Engineer: The target is a Halomonas peptidase C-terminal archaeal/bacterial domain-containing protein: MRPLSGVLAVTLLLALSGCASPYDPRDRAIELSPGQPHQGLLGPGTDIYVFTLDKPSDVVLESRVAIASSMTVTPNAVLYDAEGNVVRRDWRSGDWENFRIATTLPAGTWYLHVYDDQACFSMMDDDCMEGDRNYEILFEVTELPH

The starting antibody Fv, numbered sequentially along each chain, is: VH: QVQLVQSGAEVKKPGESVKVSCKASGYTFTEGRIHWVRQAPGQGLEWMGWINPISGRTQYNEKFKGRVTITADKSTSTAYMELSSLRSEDTAVYYCARHYKDTFYWGQGTTVTVSS VL: DIQMTQSPSSLSASVGDRVTITCKASQNIFDDLAWYQQKPGKAPKLLISSASTLQSGVPSRFSGSGSGTDFTLTISSLQPEDFATYFCQQYDMPPLTFGQGTKVEIK

Structure prediction before any mutation:
């Protein structure tokens, strides 16, 4: 079996685990509210967020990690549409290697997958949990005219 | 303003290791990853890996996995790339590059010649 | 890995000619595409990032276009100093990959 990137491997393992009823991890996504910073604790796998737009909008999604702590996480993001297609990826566009996705989206339901730069090869791998894993998501929406 | 100054040319024999340095100035060293890219004579560019100088975390091209080590020293604003078990195919110019957001800035290159 | 295929591999042109170089990605890379100029014995010089964003100090005769998988670098009026090799590079995801290059020769 060829090695895959940690993101792809984690996603495939979740999709293929099959230990219980097929379960879409998006069913447990945490809702983001515009203008309300969200505090997260980055897991060894992927944190999943959801938001809904009523109108076509300019959206900004970015991470922040406290500089004063020993920085051990580097949040990366993939933005998906409701059908599971990748709309954007980012691992470097924010300040201090945070992600920053700034894009125009139609109305609809959108999913943000957040994961650490360091690949995890097992959900029980405690090495992925070393250090400060706190992060913040900033989410801003500017509705377009119409 | 941004400057990446690399160590001088090296001549090596097969089986040896080489360590190339890349000293950064003109910006805050932790603003951007340092990439290493090589170019064999008359050939294209080949990405070897990067280091995030904040965390010290790396990612390597699997072609070089097990032979390349990338490190950074924040106190001297210097990145390093070490390539071990050298072969004649490793003869190339080795570049470091600062990547911050959508901008890449390159060092002058370091020629490494591997000959028996 | 994302393969980057450039076309043509080389070309000859006269000063003042319009030159077009294409780059095709093996999968969608959105606009995470850079163009470089490299002269013999020198490091690559970044011309364009994000597919179309001209870098500071790069002459306006250079332009980039495209998104997704198909990208184009255009030199609107070739100058003698534009003799060089040009590379595209994707930075959407590691490993970062480059096109094989296009050598532009002045007649």

Analyst: All the complexes are modeled, so structures and binding outcomes alike are predictions, not measurements.

Engineer: VH G32 makes a backbone hydrogen bond to target E97, and VL F30 rests on target V86, V87 and R88. Is predicted binding better or worse after VH G32->S/VL F30->W?

Analyst: Worse, apparently. W30 keeps that packing and hydrogen-bonds to the V87 backbone, but S32 hardly reaches E97, and VH R57 loses its bond to target T72. Glycine may suit this spot, though either substitution could be responsible.

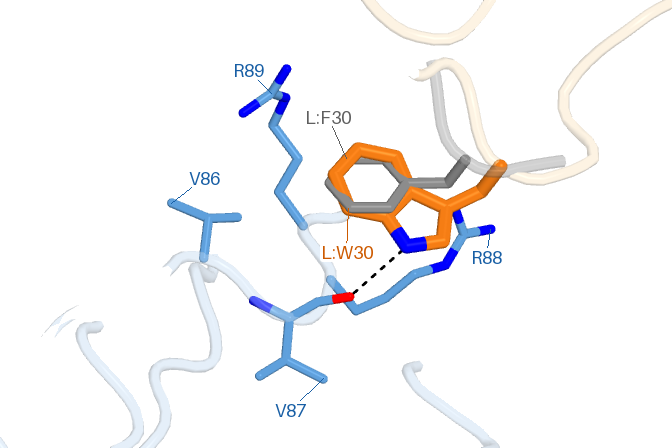
VL F30->W beside target V86, V87, R88 and R89, with the old side chain gray, the new one orange and the target blue. Here and below, any dashes link polar atoms that lie close in one sampled model; the discussion ignores those that don't recur across predictions.

Engineer: VH R33 forms salt bridges with target E97 and D117, and VH R57 with target D116. Rate VH R33->N/R57->Q as positive, negative or null for predicted affinity.

Analyst: Strongly negative, most likely. No reliable pose emerges. Neutral amides cannot replace salt bridges to this acidic patch, though the two arginines need not matter equally.

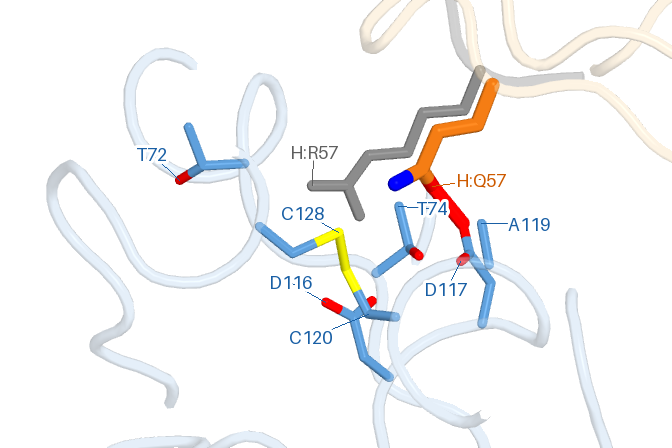
VH R57->Q near target T72, T74, D116 and D117.

Engineer: VH I54 lies against target W96, and VH K101 pairs with target D95. Does VH I54->W/K101->E gain or lose affinity?

Analyst: It is predicted to lose a lot, and its placement is uncertain. Glutamate probably repels D95, and tryptophan may be too bulky.

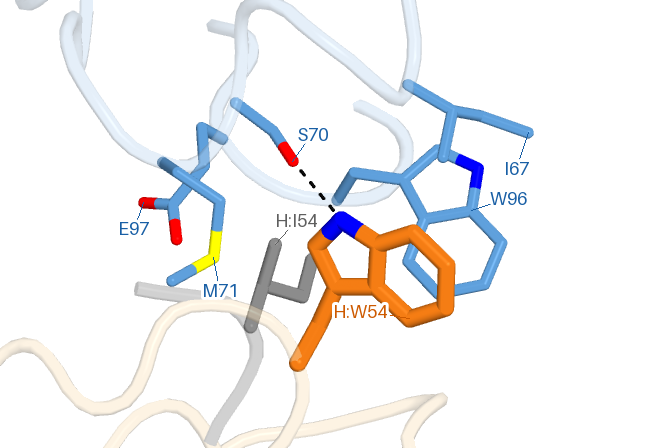
VH I54->W among target I67, S70, M71, W96 and E97.

Engineer: VH S55 grazes target M71 and T74, and VL Y91 leans on target R92. Claim: VH S55->P/VL Y91->H beats the reference. Agree or disagree?

Analyst: Disagree; modeled binding is far worse. P55 meets M71 and H91 hydrogen-bonds to R92, but VH G32 and R33 lose contacts with target E97, and VH N52 switches from target T74 to E97. Proline may distort its loop, though histidine could also contribute.

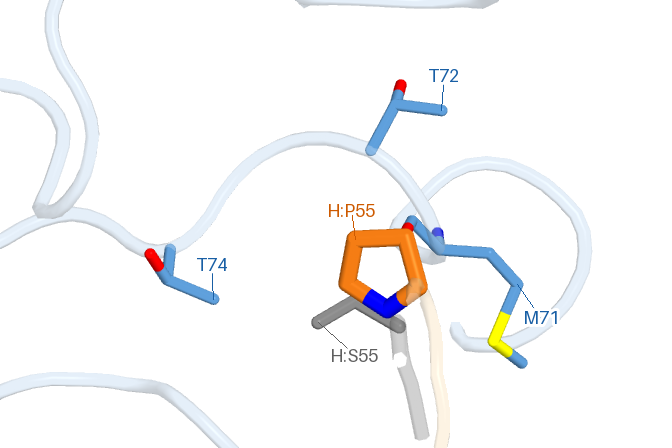
VH S55->P beside target M71, T72 and T74.

Engineer: Besides pairing with target D116, VH R57 hydrogen-bonds to target T72 and Q118. With VL Y91 still on target R92, would VH R57->W/VL Y91->F bind better or worse?

Analyst: Neither, it should be similar. W57 only packs against Q118, while F91 stays on R92 and adds a backbone bond to target W91. The arginine's polar contacts and the tyrosine's hydroxyl seem dispensable, unless gains and losses cancel.

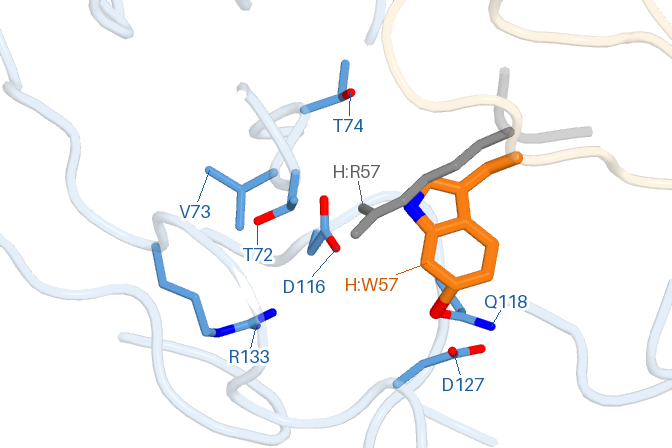
VH R57->W near target T72, T74, D116, Q118 and R133.

Engineer: VH R33 holds target W91, E97 and D117, and VH I54 touches target W96. How do you rate VH R33->Y/I54->Y?

Analyst: Very negative in the prediction, with no dependable binding arrangement. Tyrosine cannot supply the charge at 33 and may crowd 54. Both mutants lacking R33 fare badly, although neither isolates it.

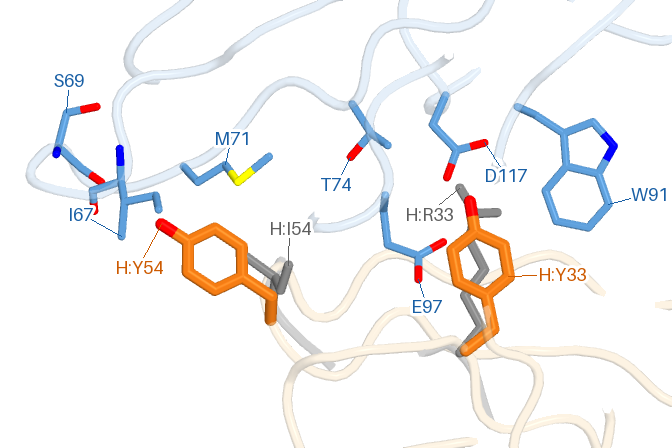
VH R33->Y/I54->Y laid onto the reference pose, near target I67, M71, W91, E97 and D117.

Engineer: VH E31 sits against target W96, and VL D32 forms a salt bridge with target R92. Explain whether VH E31->Y/VL D32->L gains or loses affinity.

Analyst: A large loss is expected, and the complex is poorly defined. Leucine likely deprives R92 of a charge partner, while the tyrosine's share is unclear.

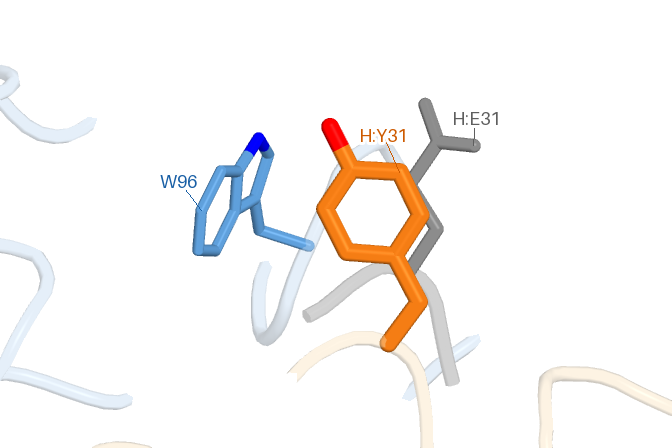
VH E31->Y beside target W96.

Engineer: VH E31 contacts target W96, whereas VH T103 has no consistent target contact. Claim: VH E31->Q/T103->V is a better binder than the reference.

Analyst: Agree, it is predicted to bind better, and becomes the reference. Q31 stays on W96, V103 makes no lasting contact, and VH R33 loses its bond to the target W91 backbone. These contacts don't explain the gain. Removing a negative charge near target D95 and E97 might help, but so might valine, indirectly.

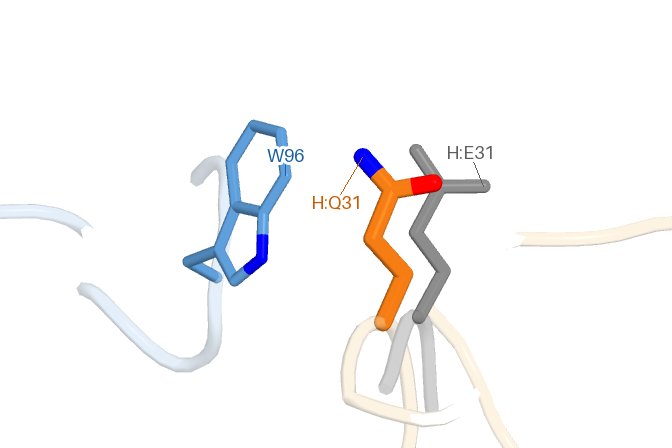
VH E31->Q beside target W96.

Engineer: VH T30 only brushes target W96. Better or worse after VH T30->L?

Analyst: Neither; predicted binding is similar, so the reference stands. Leucine does pack against W96, but that extra nonpolar contact apparently adds little here.

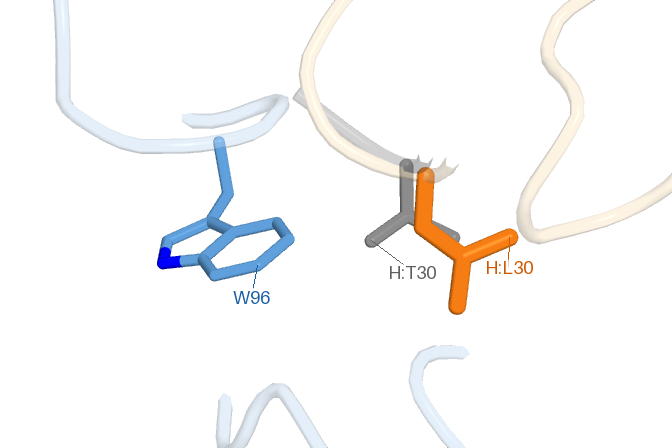
VH T30->L beside target W96.

Engineer: VH Y100 hydrogen-bonds to the backbone of target W96, and VL Y91 rests on target R92. Positive, negative or null for VH Y100->W/VL Y91->W?

Analyst: Sharply negative, most likely; the model finds no convincing pose. The larger rings may not fit, and tryptophan may be unable to reproduce the bond from Y100.

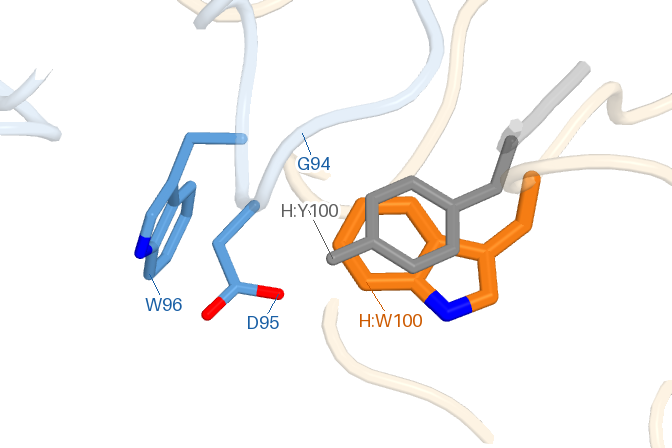
VH Y100->W near target G94, D95 and W96.

Engineer: VH D102 pairs with target R92, which VL Y91 also contacts. Does VH D102->G/VL Y91->P gain or lose affinity?

Analyst: Computed affinity falls steeply, and the docking is uncertain. Removing both an acid and an aromatic ring probably leaves R92 poorly held, and either substitution could reshape its loop.

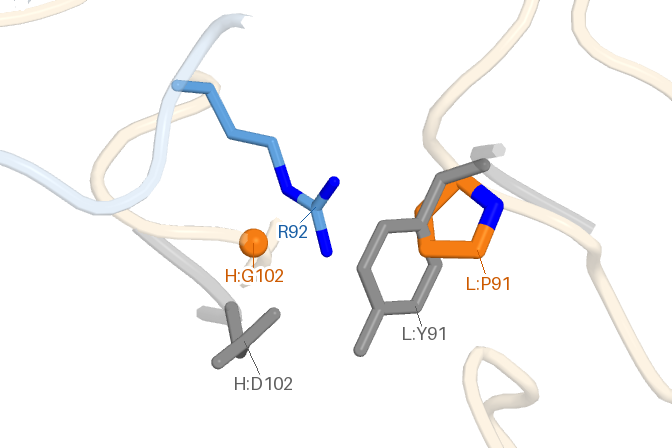
VH D102->G/VL Y91->P laid onto the reference pose, beside target R92.

Engineer: VH G32 bonds to target E97 through its backbone, and VL D32 pairs with target R92. Claim: VH G32->N/VL D32->M improves on the reference.

Analyst: Disagree; it should bind far worse, and no pose is trustworthy. Methionine cannot form the salt bridge, and asparagine may intrude where glycine fits. Both readings match earlier mutants, but remain unseparated.

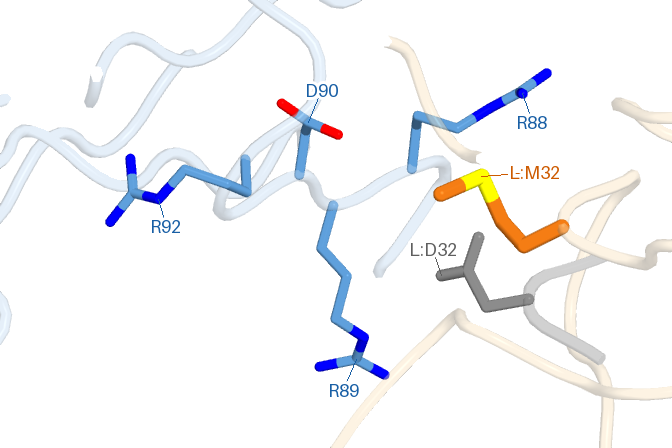
VL D32->M near target R88, R89, D90 and R92.

Engineer: VH I54 now touches target M71 and W96, and VL D31 forms a salt bridge with target R88. Would VH I54->L/VL D31->Q bind better or worse?

Analyst: About the same, by prediction. L54 shifts to target I67, and Q31 has no regular partner. Meanwhile VH R33 regains its bond to target W91, and VH W50 meets target D117, perhaps offsetting the lost bridge.

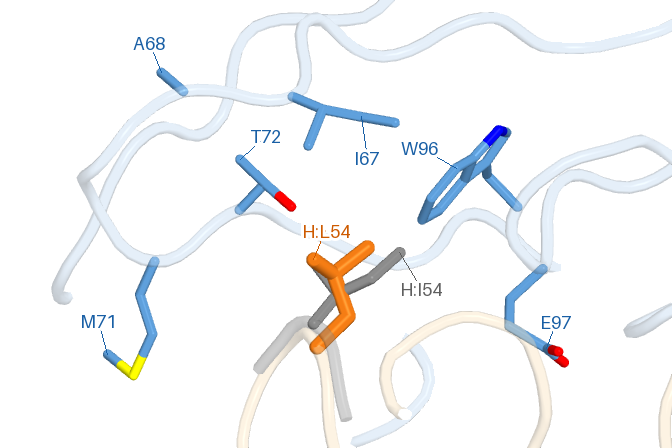
VH I54->L near target I67, M71, W96 and E97.

Engineer: VH N52 hydrogen-bonds to target T74. Rate VH N52->I for predicted affinity.

Analyst: Positive, most likely, making this the reference. I52 packs against target E97, which VH R33 stops packing on while regaining its bond to target W91. VH I54 reaches target I67, and VH Y100 settles against target W96. Nonpolar bulk seems to seat this region better than the hydrogen bond does.

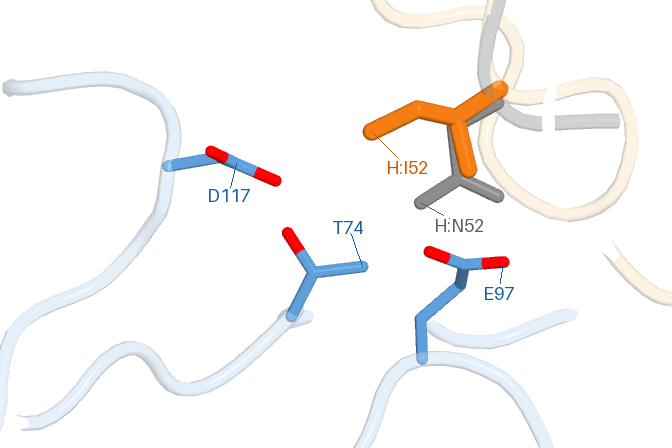
VH N52->I among target T74, E97 and D117.

Engineer: VH I54 now contacts target I67, S70, M71 and W96, while VL T53 has no stable contact. Does VH I54->L/VL T53->S gain or lose?

Analyst: Neither; modeled affinity is conserved. L54 retains only M71, S53 stays unengaged, and VL F30 picks up target R89. Position 54 again seems to tolerate a similarly sized aliphatic residue.

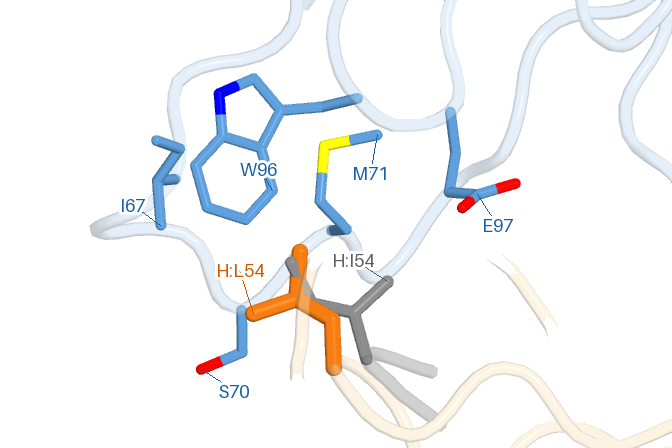
VH I54->L among target I67, S70, M71, W96 and E97.

Engineer: VH T30 skims target W96, and VH H99 lies against target W91 and R92. Claim: VH T30->L/H99->Q binds better than the reference.

Analyst: Agree, better binding is predicted, and both are kept. L30 packs on W96, and Q99 on W91 alone. VH R33 regains packing on target E97, VH I52 reaches target T74, and VL Y91 adds a backbone bond to target W91. Since leucine alone was neutral, flexible glutamine may be letting its neighbors settle, but that comparison used an earlier reference.

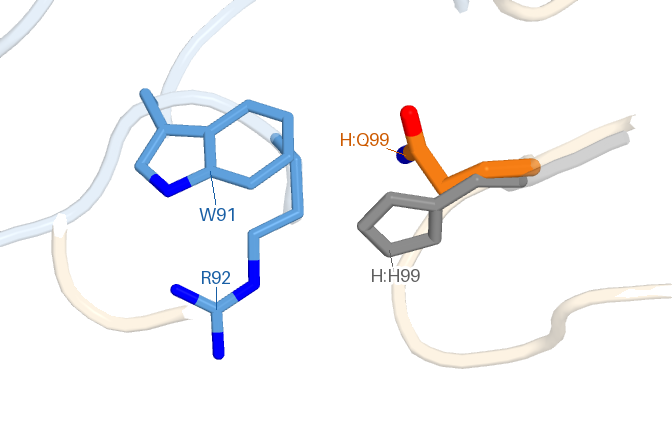
VH H99->Q beside target W91 and R92.

Engineer: Which design comes out best, and what does this target want?

Analyst: The best carries VH T30->L/E31->Q/N52->I/H99->Q/T103->V, and is predicted to bind far better than the start, with a confidently modeled interface: VH: QVQLVQSGAEVKKPGESVKVSCKASGYTFLQGRIHWVRQAPGQGLEWMGWIIPISGRTQYNEKFKGRVTITADKSTSTAYMELSSLRSEDTAVYYCARQYKDVFYWGQGTTVTVSS VL: DIQMTQSPSSLSASVGDRVTITCKASQNIFDDLAWYQQKPGKAPKLLISSASTLQSGVPSRFSGSGSGTDFTLTISSLQPEDFATYFCQQYDMPPLTFGQGTKVEIK

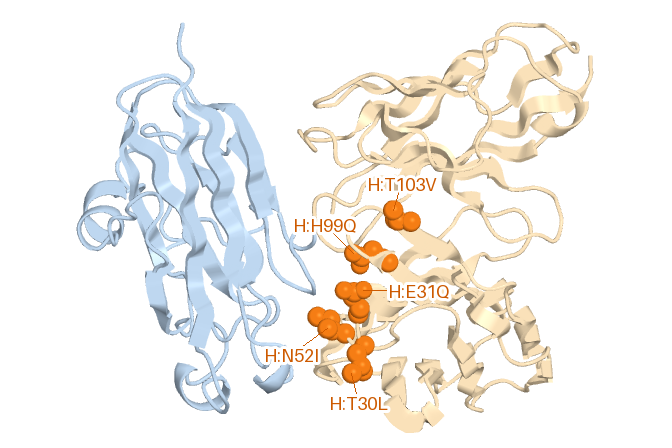
The whole final complex, with the target pale blue, the binder pale orange and side chains differing from the start as orange spheres.

Analyst: The predictions favor complementary charges around the target loop spanning W91 to E97. Keep positive VH R33 for target E97 and D117, and VH K101 for target D95. Keep acidic VH D102 and VL D32 for target R92, and VL D92 for target R89. The bridges from VH R57 and VL D31 look more negotiable.

Around those charges, they favor moderately sized packing groups: isoleucine at VH 52, isoleucine or leucine at VH 54, and tyrosine or phenylalanine at VL 91. Target W96 is met by VH L30, Q31, I54 and Y100, and target W91 by VH R33, W50 and Q99.

They argue against removing or reversing the central charges, replacing VH G32, placing proline at VH 55 or VL 91, and putting larger rings at VH 54, VH 100 or VL 91. Those warnings come from paired substitutions, so each individual cause remains an inference.